Interviewer: What surface of the target does this binder cover?

Designer: The target is a four helix bundle protein from the Bacteroidota/Chlorobiota group. The binder, a nanobody, lies across two of its helices, where hydrophobic side chains sit among polar and acidic ones. Every structure and outcome here is a computational prediction, not a measurement.

Interviewer: The target sequence is: MRDFKKFVVWQLSHSLVLNIYQVTKNFPKEEIFGLTSQIRRSFASISYNISEGAGRVSEKEFANFINIALGSSNEAENQLLLAKDLGYISQDDFEILNNDLILIKKQLVSLRNKLIK

The starting nanobody is: QVQLQESGGGLVQAGGSLRLSCTTSGFPLLITAVSWFRQAPGEEREFVGAIKRLGGRTYYADSVKGRFTISRDNAKNTFYLQMNSLKTEDTAVYYCAALTPGGKHYNEPEEMAYWGQGTQVTVSS

Modelled complex:
Amino acid sequence: MRDFKKFVVWQLSHSLVLNIYQVTKNFPKEEIFGLTSQIRRSFASISYNISEGAGRVSEKEFANFINIALGSSNEAENQLLLAKDLGYISQDDFEILNNDLILIKKQLVSLRNKLIK
Amino acid sequence: QVQLQESGGGLVQAGGSLRLSCTTSGFPLLITAVSWFRQAPGEEREFVGAIKRLGGRTYYADSVKGRFTISRDNAKNTFYLQMNSLKTEDTAVYYCAALTPGGKHYNEPEEMAYWGQGTQVTVSS
């Protein structure tokens, strides 16, 4: 049985979720049930789908959950752009977080390719 | 896994300036802060300054405040320590180190998860 905690991409995704929770503490209070909750959910969904897929027996099933995680990563990227354009995060922090997300996307693609061979 | 490499050390006359670089590689998203420490022969490692990865807030030891400035270049994954008005007591091996979420204090050497190998700075009178 796979241990999801040993996957580097999960460890990175988990750390990114923690960073998102810290950054979003500074979002306007009117966003608590709007963008704040939405962006936290999308970033967390990346790590959740990695862990869900790791628990599946077949590599095909695992790869399907990695595809869902990739979809969540695209939604998360859109939300980072929105947060930047609304002025909720600085340009510098956006670049840092966006680069972190790009790294995770590359790791997810690499894992999926490994699983579908 | 993060790798750190310092560069830019050397010999400089008192009153002079020197800029150290700390290049990060591996998984920089694991870093919450980059800290600079220094160690003179026979002494313990001394905190010099730090910069938070997100937000970019800087912190300095009283002994260097006003003379040293920490900055970064995100495109190069590099952090800089600009040292101005150098004194002979600034002579030391300078280290950059990375704090991760497992550590709490940017000024405590024991809480750093990753270390560079160090670069020698020698200030002559």
């Amino acid at each position: 049985m796979r241990d999801f905690k040993k996957f580097v991409v999960w460890q990175l995704s988990h750390s990114l979720v923690l960073n998102i929770y810290q950054v979003t503490k500074n979002f306007p209070k009117e966003e608590i049930f709007g963008l704040t909750s939405q962006i936290r959910r999308s970033f967390a969904s990346i790590s959740y789908n990695i862990s869900e897929g790791a628990g599946r027996v077949s590599e095909k099933e695992f790869a399907n959950f990695i595809n869902i995680a990739l979809g969540s990563s695209n939604e998360a990227e859109n939300q980072l752009l929105l947060a930047k354009d609304l002025g909720y995060i600085s340009q510098d922090d956006f670049e840092i977080l966006n680069n972190d997300l790009i790294l995770i996307k590359k790791q997810l693609v690499s894992l999926r390719n490994k699983l579908i061979k | 896994q993060v790798q750190l490499q310092e560069s830019g050390g050397g010999l400089v006359q008192a009153g002079g300036s020197l800029r150290l670089s700390c290049t990060t590689s591996g998984f920089p998203l694991l870093i919450t802060a980059v800290s600079w420490f220094r160690q003179a022969p026979g002494e313990e490692r001394e905190f010099v300054g730090a910069i938070k990865r997100l937000g970019g807030r800087t912190y300095y030891a009283d002994s260097v405040k006003g003379r040293f400035t920490i900055s970064r270049d995100n495109a190069k994954n590099t952090f800089y320590l600009q040292m101005n008005s150098l004194k002979t007591e600034d002579t030391a091996v300078y280290y950059c180190a990375a704090l991760t979420p497992g550590g709490k204090h940017y000024n405590e050497p024991e809480e750093m998860a990753y270390w560079g190998q160090g670069t020698q700075v020698t200030v002559s009178s």

Numbering runs sequentially along each chain, without an antibody scheme. What does L29I/L30R do in the binder's CDR1 loop?

Designer: Leu29 starts against target Leu12, Asp100 and Ile104, and Leu30 against Leu12. Computed binding goes up, making this the working design, the base for further changes. Ile29 adds target Leu16, while Arg30 keeps Leu12 and hydrogen-bonds to target Gln11. Either change could be responsible.

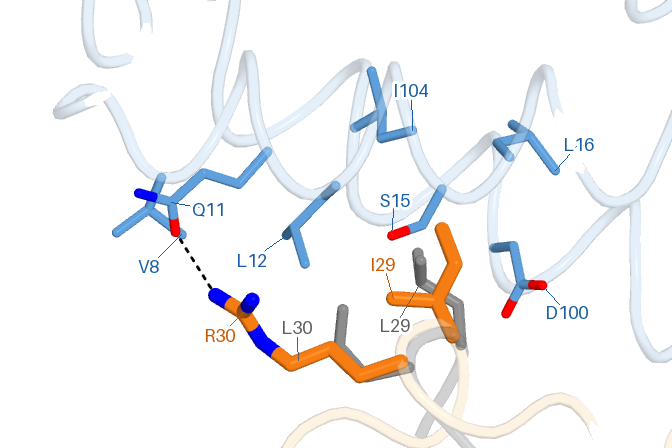
L29I/L30R near target Gln11, Leu12 and Leu16, with old side chains gray, new ones orange and target residues blue. These views use one predicted model apiece and draw its polar contacts as dashes; the text counts only contacts that most of the models share.

Interviewer: What about I29V?

Designer: Ile29 touches target Leu12, Leu16, Asp100 and Ile104. With valine the modelled interaction gets stronger, and the change is kept. Val29 trades Ile104 for target Ser15, so the smaller branched side chain probably fits better between the helices.

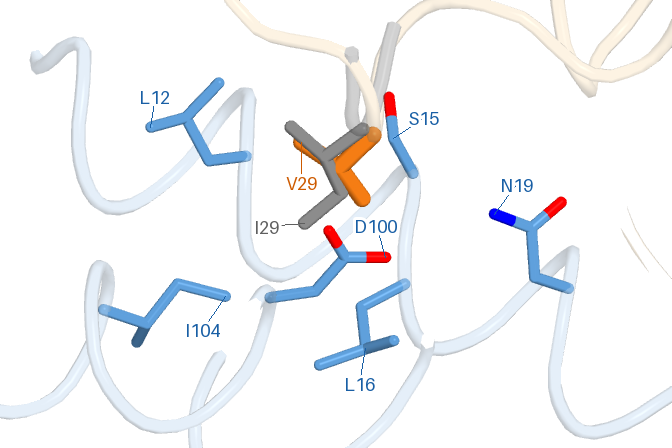
I29V among target Leu12, Ser15, Leu16 and Asp100.

Interviewer: And V29I/P101L?

Designer: Val29 sits between the helices, and Pro101, in CDR3, rests on target Ser15, Leu18 and Asn19. This scores below the working design. Ile29 loses Ser15 and Leu101 lacks Asn19. Undoing the valine change probably contributes, leaving the proline's share uncertain.

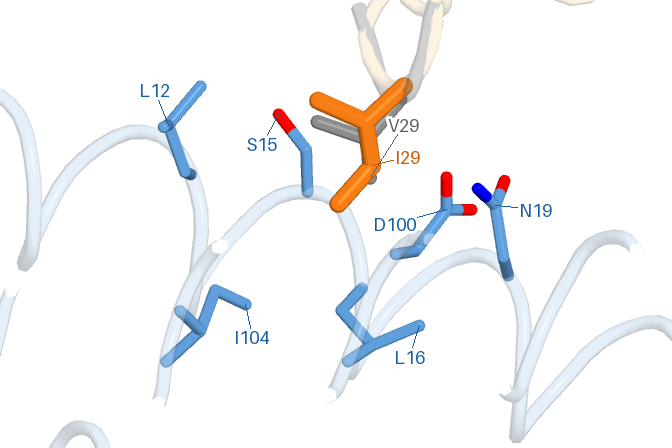
V29I beside target Leu12, Ser15 and Leu16.

Interviewer: How does H105S fare?

Designer: His105, in CDR3, has no stable contact with the target. Computed binding is about the same, so histidine stays. Serine makes no lasting contact either, which may explain the tolerance.

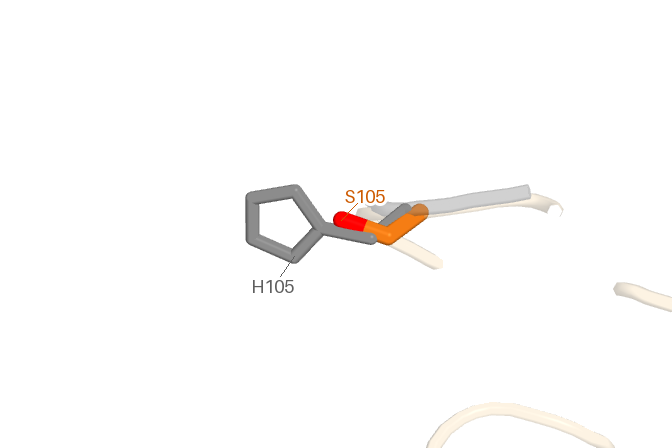
H105S, with no target residue close enough to draw.

Interviewer: And N107D?

Designer: Asn107 is another CDR3 residue without a steady partner. The modelled interaction holds level, and the change is not kept. Aspartate also stays off the target, so its charge presumably matters little.

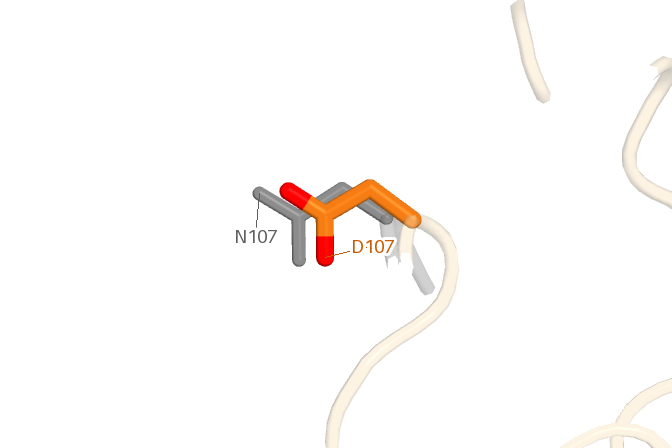
N107D, with no target residue in drawing range.

Interviewer: What happens with F27M?

Designer: Phe27, in CDR1, lies against target Val8, Leu12 and Leu103. Methionine is predicted to diminish binding greatly. It loses Leu103, and binder Arg30 and Pro101 shed contacts too. A flexible chain probably cannot cover this hydrophobic patch as a broad, rigid ring does.

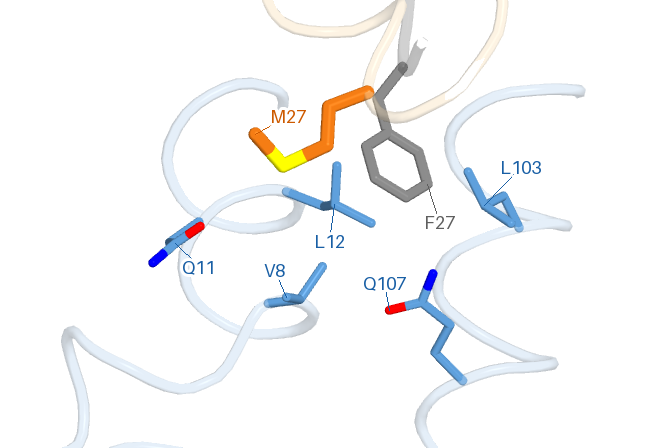
F27M facing target Val8, Leu12 and Leu103.

Interviewer: What about R30L/G102F?

Designer: Arg30 contacts target Gln11 and Leu12, while Gly102, in CDR3, grazes target Leu18. The result scores about level with the working design, which stays. Leu30 gives up the Gln11 hydrogen bond, and Phe102 leans on target His14 and Leu18. The effects may cancel, or both may be small.

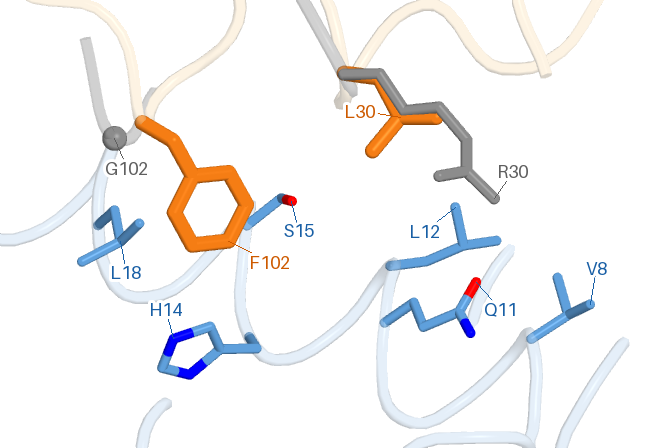
R30L/G102F near target Gln11, Leu12, His14 and Leu18.

Interviewer: And L54Y, in CDR2?

Designer: Leu54 nestles among target Asn19, Val23, Asp93, Ile96 and Leu97, spanning both helices. The tyrosine design is expected to be a weaker binder. Tyr54 retains only Val23, although the backbone of binder Val29 gains a hydrogen bond to Asn19. The ring seems too bulky for this spot.

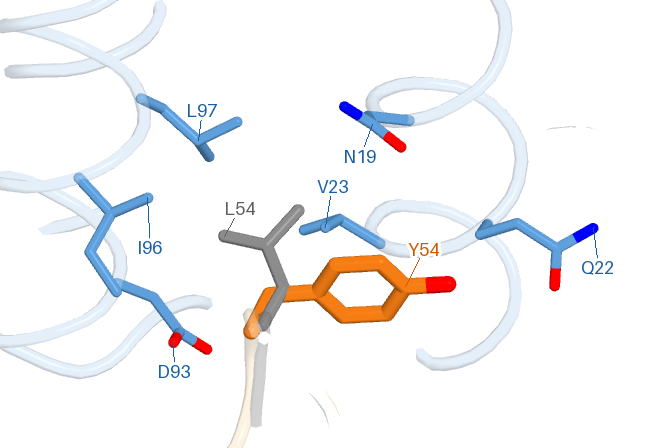
L54Y near target Asn19, Val23 and Ile96.

Interviewer: What does T32S/L54Q/P101W do?

Designer: Thr32, in CDR1, brushes target Asn19, which binder Leu54 and Pro101 also touch. Computed binding goes down sharply, and the nanobody cannot be placed reliably. A polar glutamine or bulky tryptophan could be disruptive, but no single change can be blamed.

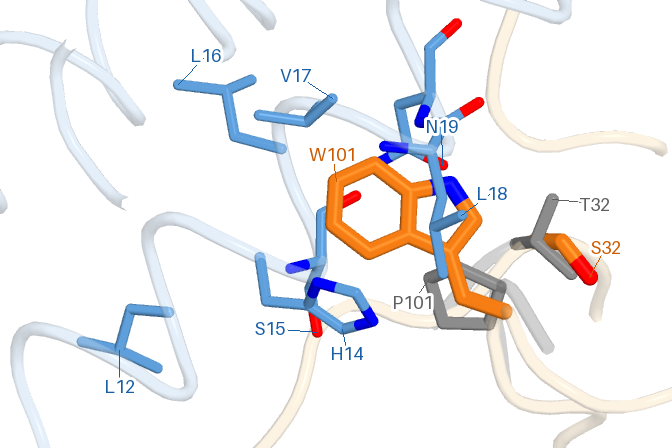
P101W and T32S laid onto the earlier design's pose, near target Ser15, Leu18 and Asn19.

Interviewer: How about L54I?

Designer: Leu54 bridges from target Asn19 and Val23 to the helix carrying Ile96. Predicted binding is essentially unchanged, and leucine stays. Isoleucine keeps all the same partners, suggesting that a branched hydrophobic side chain of this size is what counts.

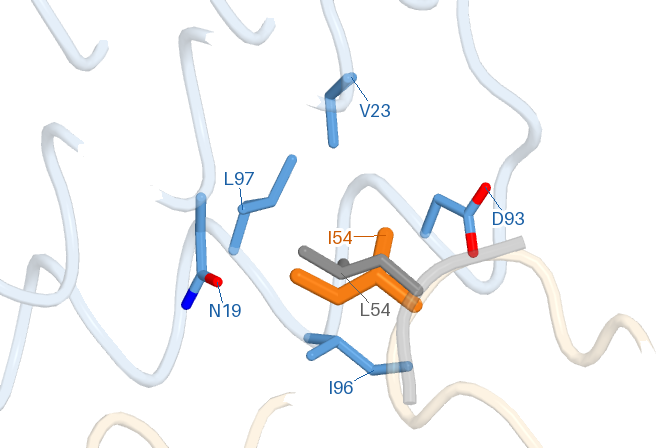
L54I among target Asn19, Val23, Asp93, Ile96 and Leu97.

Interviewer: And R30L/T32D/H105S?

Designer: Arg30 touches target Gln11 and Leu12, Thr32 skims target Asn19, and His105 has no steady partner. Together the changes are predicted to boost binding, and this becomes the working design. Leu30 keeps only Leu12, neither Asp32 nor Ser105 holds a contact, and binder Leu54 loses target Val23. The contacts don't explain the gain.

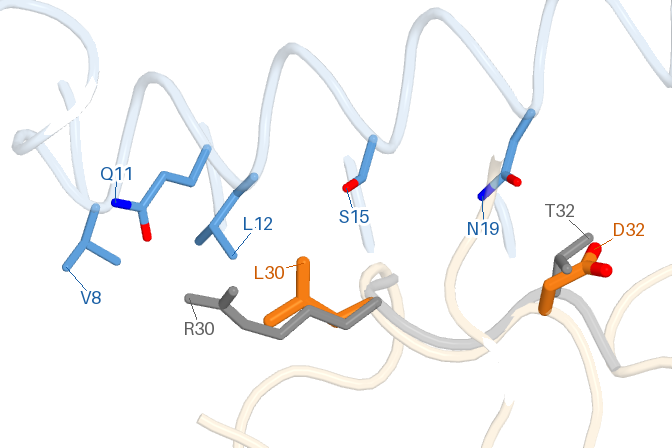
R30L and T32D near target Gln11, Leu12 and Asn19.

Interviewer: What does L54R do?

Designer: Leu54 now meets target Asn19, Asp93, Ile96 and Leu97. The modelled interaction gets far weaker. Arg54 forms a salt bridge with Asp93 and reaches Val23, but loses Asn19 and Leu97. Pairing charges apparently cannot replace the snug hydrophobic fit.

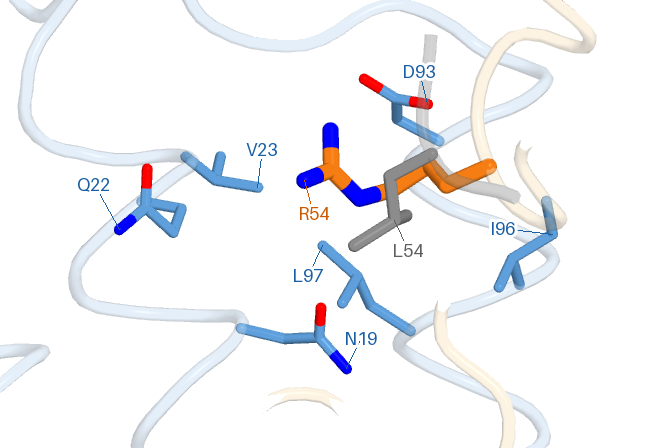
L54R near target Val23, Asp93 and Ile96.

Interviewer: And V29K?

Designer: Val29 touches target Leu12, Ser15, Leu16 and Asp100. Lysine scores far below the working design. It only grazes Leu12 and Ser15, with no salt bridge to Asp100, and binder Phe27 loses target Leu103. A long, charged chain probably cannot settle between the helices.

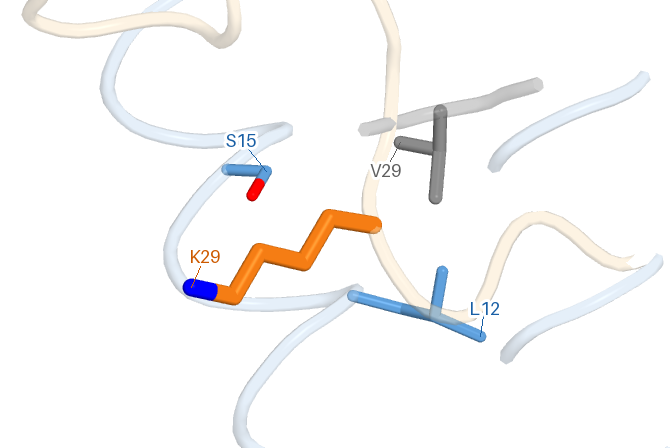
V29K near target Leu12 and Ser15, with the old binder laid onto the new pose.

Interviewer: What about V29I/G102N?

Designer: Val29 has those same partners, and Gly102 just reaches target Leu18. Computed binding goes down. Ile29 swaps target Ser15 for Ile104, Asn102 still hardly meets Leu18, and binder Pro101 loses target Asn19. This fits the earlier preference for valine, though asparagine may contribute.

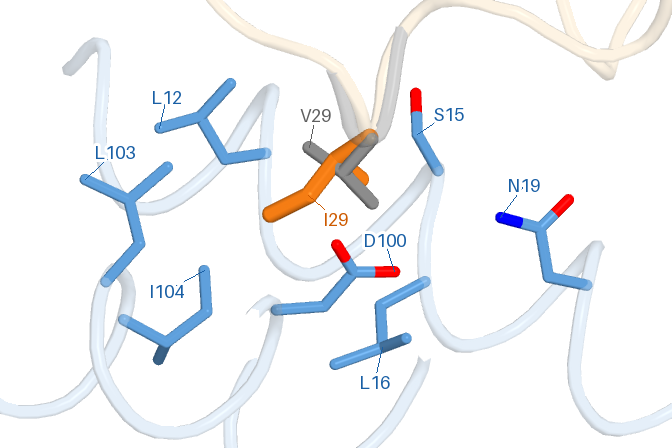
V29I among target Leu12, Ser15, Asp100 and Ile104.

Interviewer: How does L54K/P101M/G102Y fare?

Designer: Leu54 sits by target Ile96 and Leu97, Pro101 by Ser15, Leu18 and Asn19, and Gly102 at the edge of Leu18. This is expected to be a much weaker binder. No dependable arrangement emerges, so contacts offer no explanation, though lysine may share arginine's difficulty at position 54.

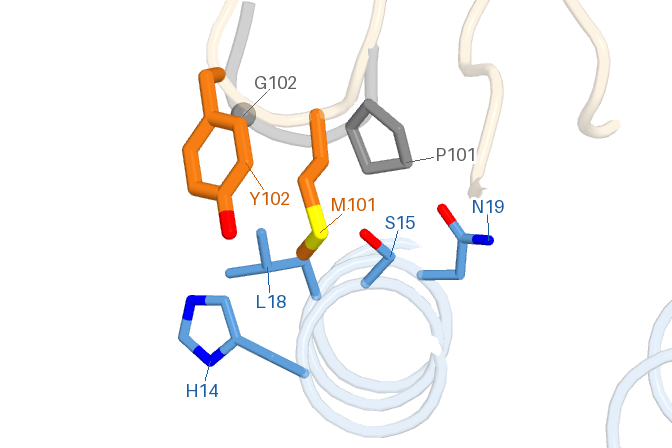
P101M and G102Y laid onto the earlier design's pose, near target His14, Ser15, Leu18 and Asn19.

Interviewer: And F27I/L30V/L54H?

Designer: Phe27 covers target Val8, Leu12 and Leu103, Leu30 shares Leu12, and Leu54 spans target Asn19 and Ile96. The changes are predicted to diminish binding severely, and the nanobody's placement is uncertain. Disturbing positions 27 and 54 together is a plausible cause, since each is sensitive alone.

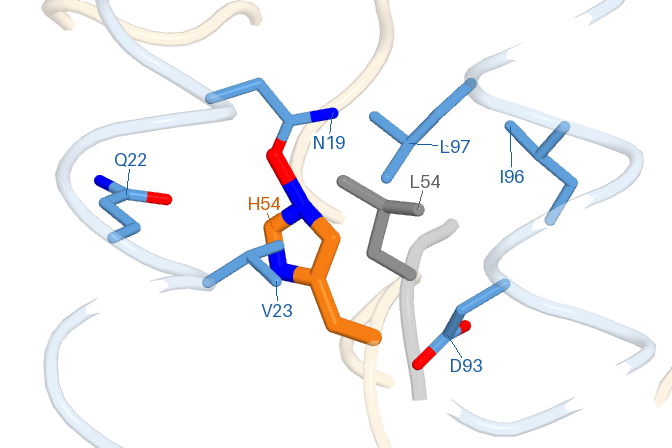
L54H near target Asn19, Asp93 and Ile96.

Interviewer: What happens with F27Y?

Designer: Phe27 rests on target Val8, Leu12 and Leu103. Computed binding hardly moves, and phenylalanine stays. Tyrosine preserves those contacts, supporting the idea that the aromatic ring matters.

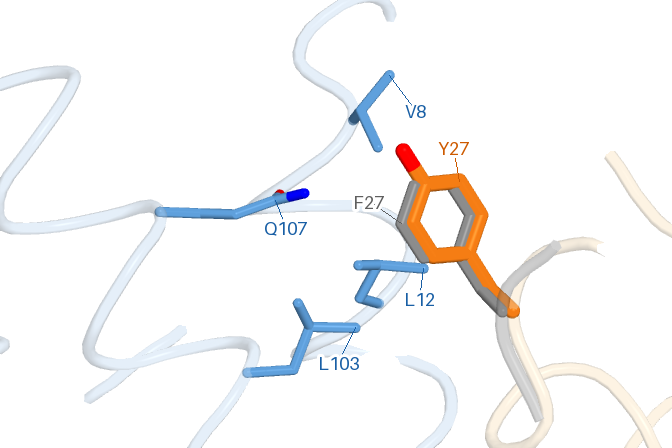
F27Y facing target Val8, Leu12, Leu103 and Gln107.

Interviewer: And V29I/R57K/P101Y?

Designer: Val29 and Pro101 share target Ser15 among their partners, while Arg57, in CDR2, has no stable contact. The modelled interaction gets much weaker. Ile29 loses target Ser15 and Leu16, Tyr101 keeps only target Leu18, and Lys57 stays unengaged. Framework Arg72 gains a salt bridge to target Asp93, but poorer packing by the larger side chains may outweigh it.

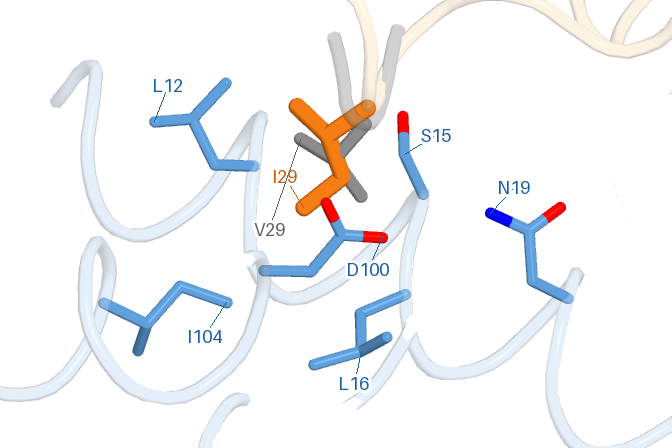
V29I near target Leu12, Ser15, Leu16 and Ile104.

Interviewer: Which design comes out best overall?

Designer: The one carrying L29V/T32D/H105S relative to the start, with position 30 back at leucine. It is expected to be a far stronger binder than the starting nanobody, and its interface is predicted with confidence.

Its sequence is: QVQLQESGGGLVQAGGSLRLSCTTSGFPVLIDAVSWFRQAPGEEREFVGAIKRLGGRTYYADSVKGRFTISRDNAKNTFYLQMNSLKTEDTAVYYCAALTPGGKSYNEPEEMAYWGQGTQVTVSS

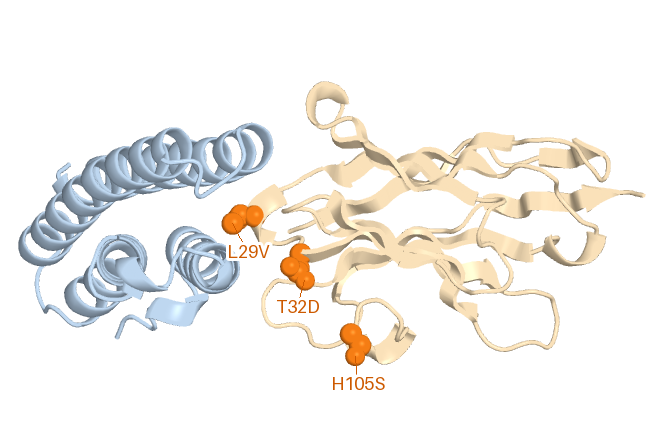
The whole final complex, with the target pale blue, the binder pale orange and side chains that differ from the start as orange spheres.

Interviewer: What does this target want from a binder?

Designer: The predictions favor an aromatic ring at binder position 27 over target Val8, Leu12 and Leu103, a small valine at 29 between the helices, and leucine or isoleucine at 54 against target Ile96 and Leu97. Around these, binder Arg53 pairs with target Asp100, and the Gly55 backbone hydrogen-bonds to target Asp93. Proline looks preferable at 101, though its replacements always come with other changes. Leu30, Asp32 and Ser105 are favored as a set.

The predictions argue against methionine at 27, longer or charged side chains at 29, and bulky or positively charged ones at 54, even with acidic target residues nearby.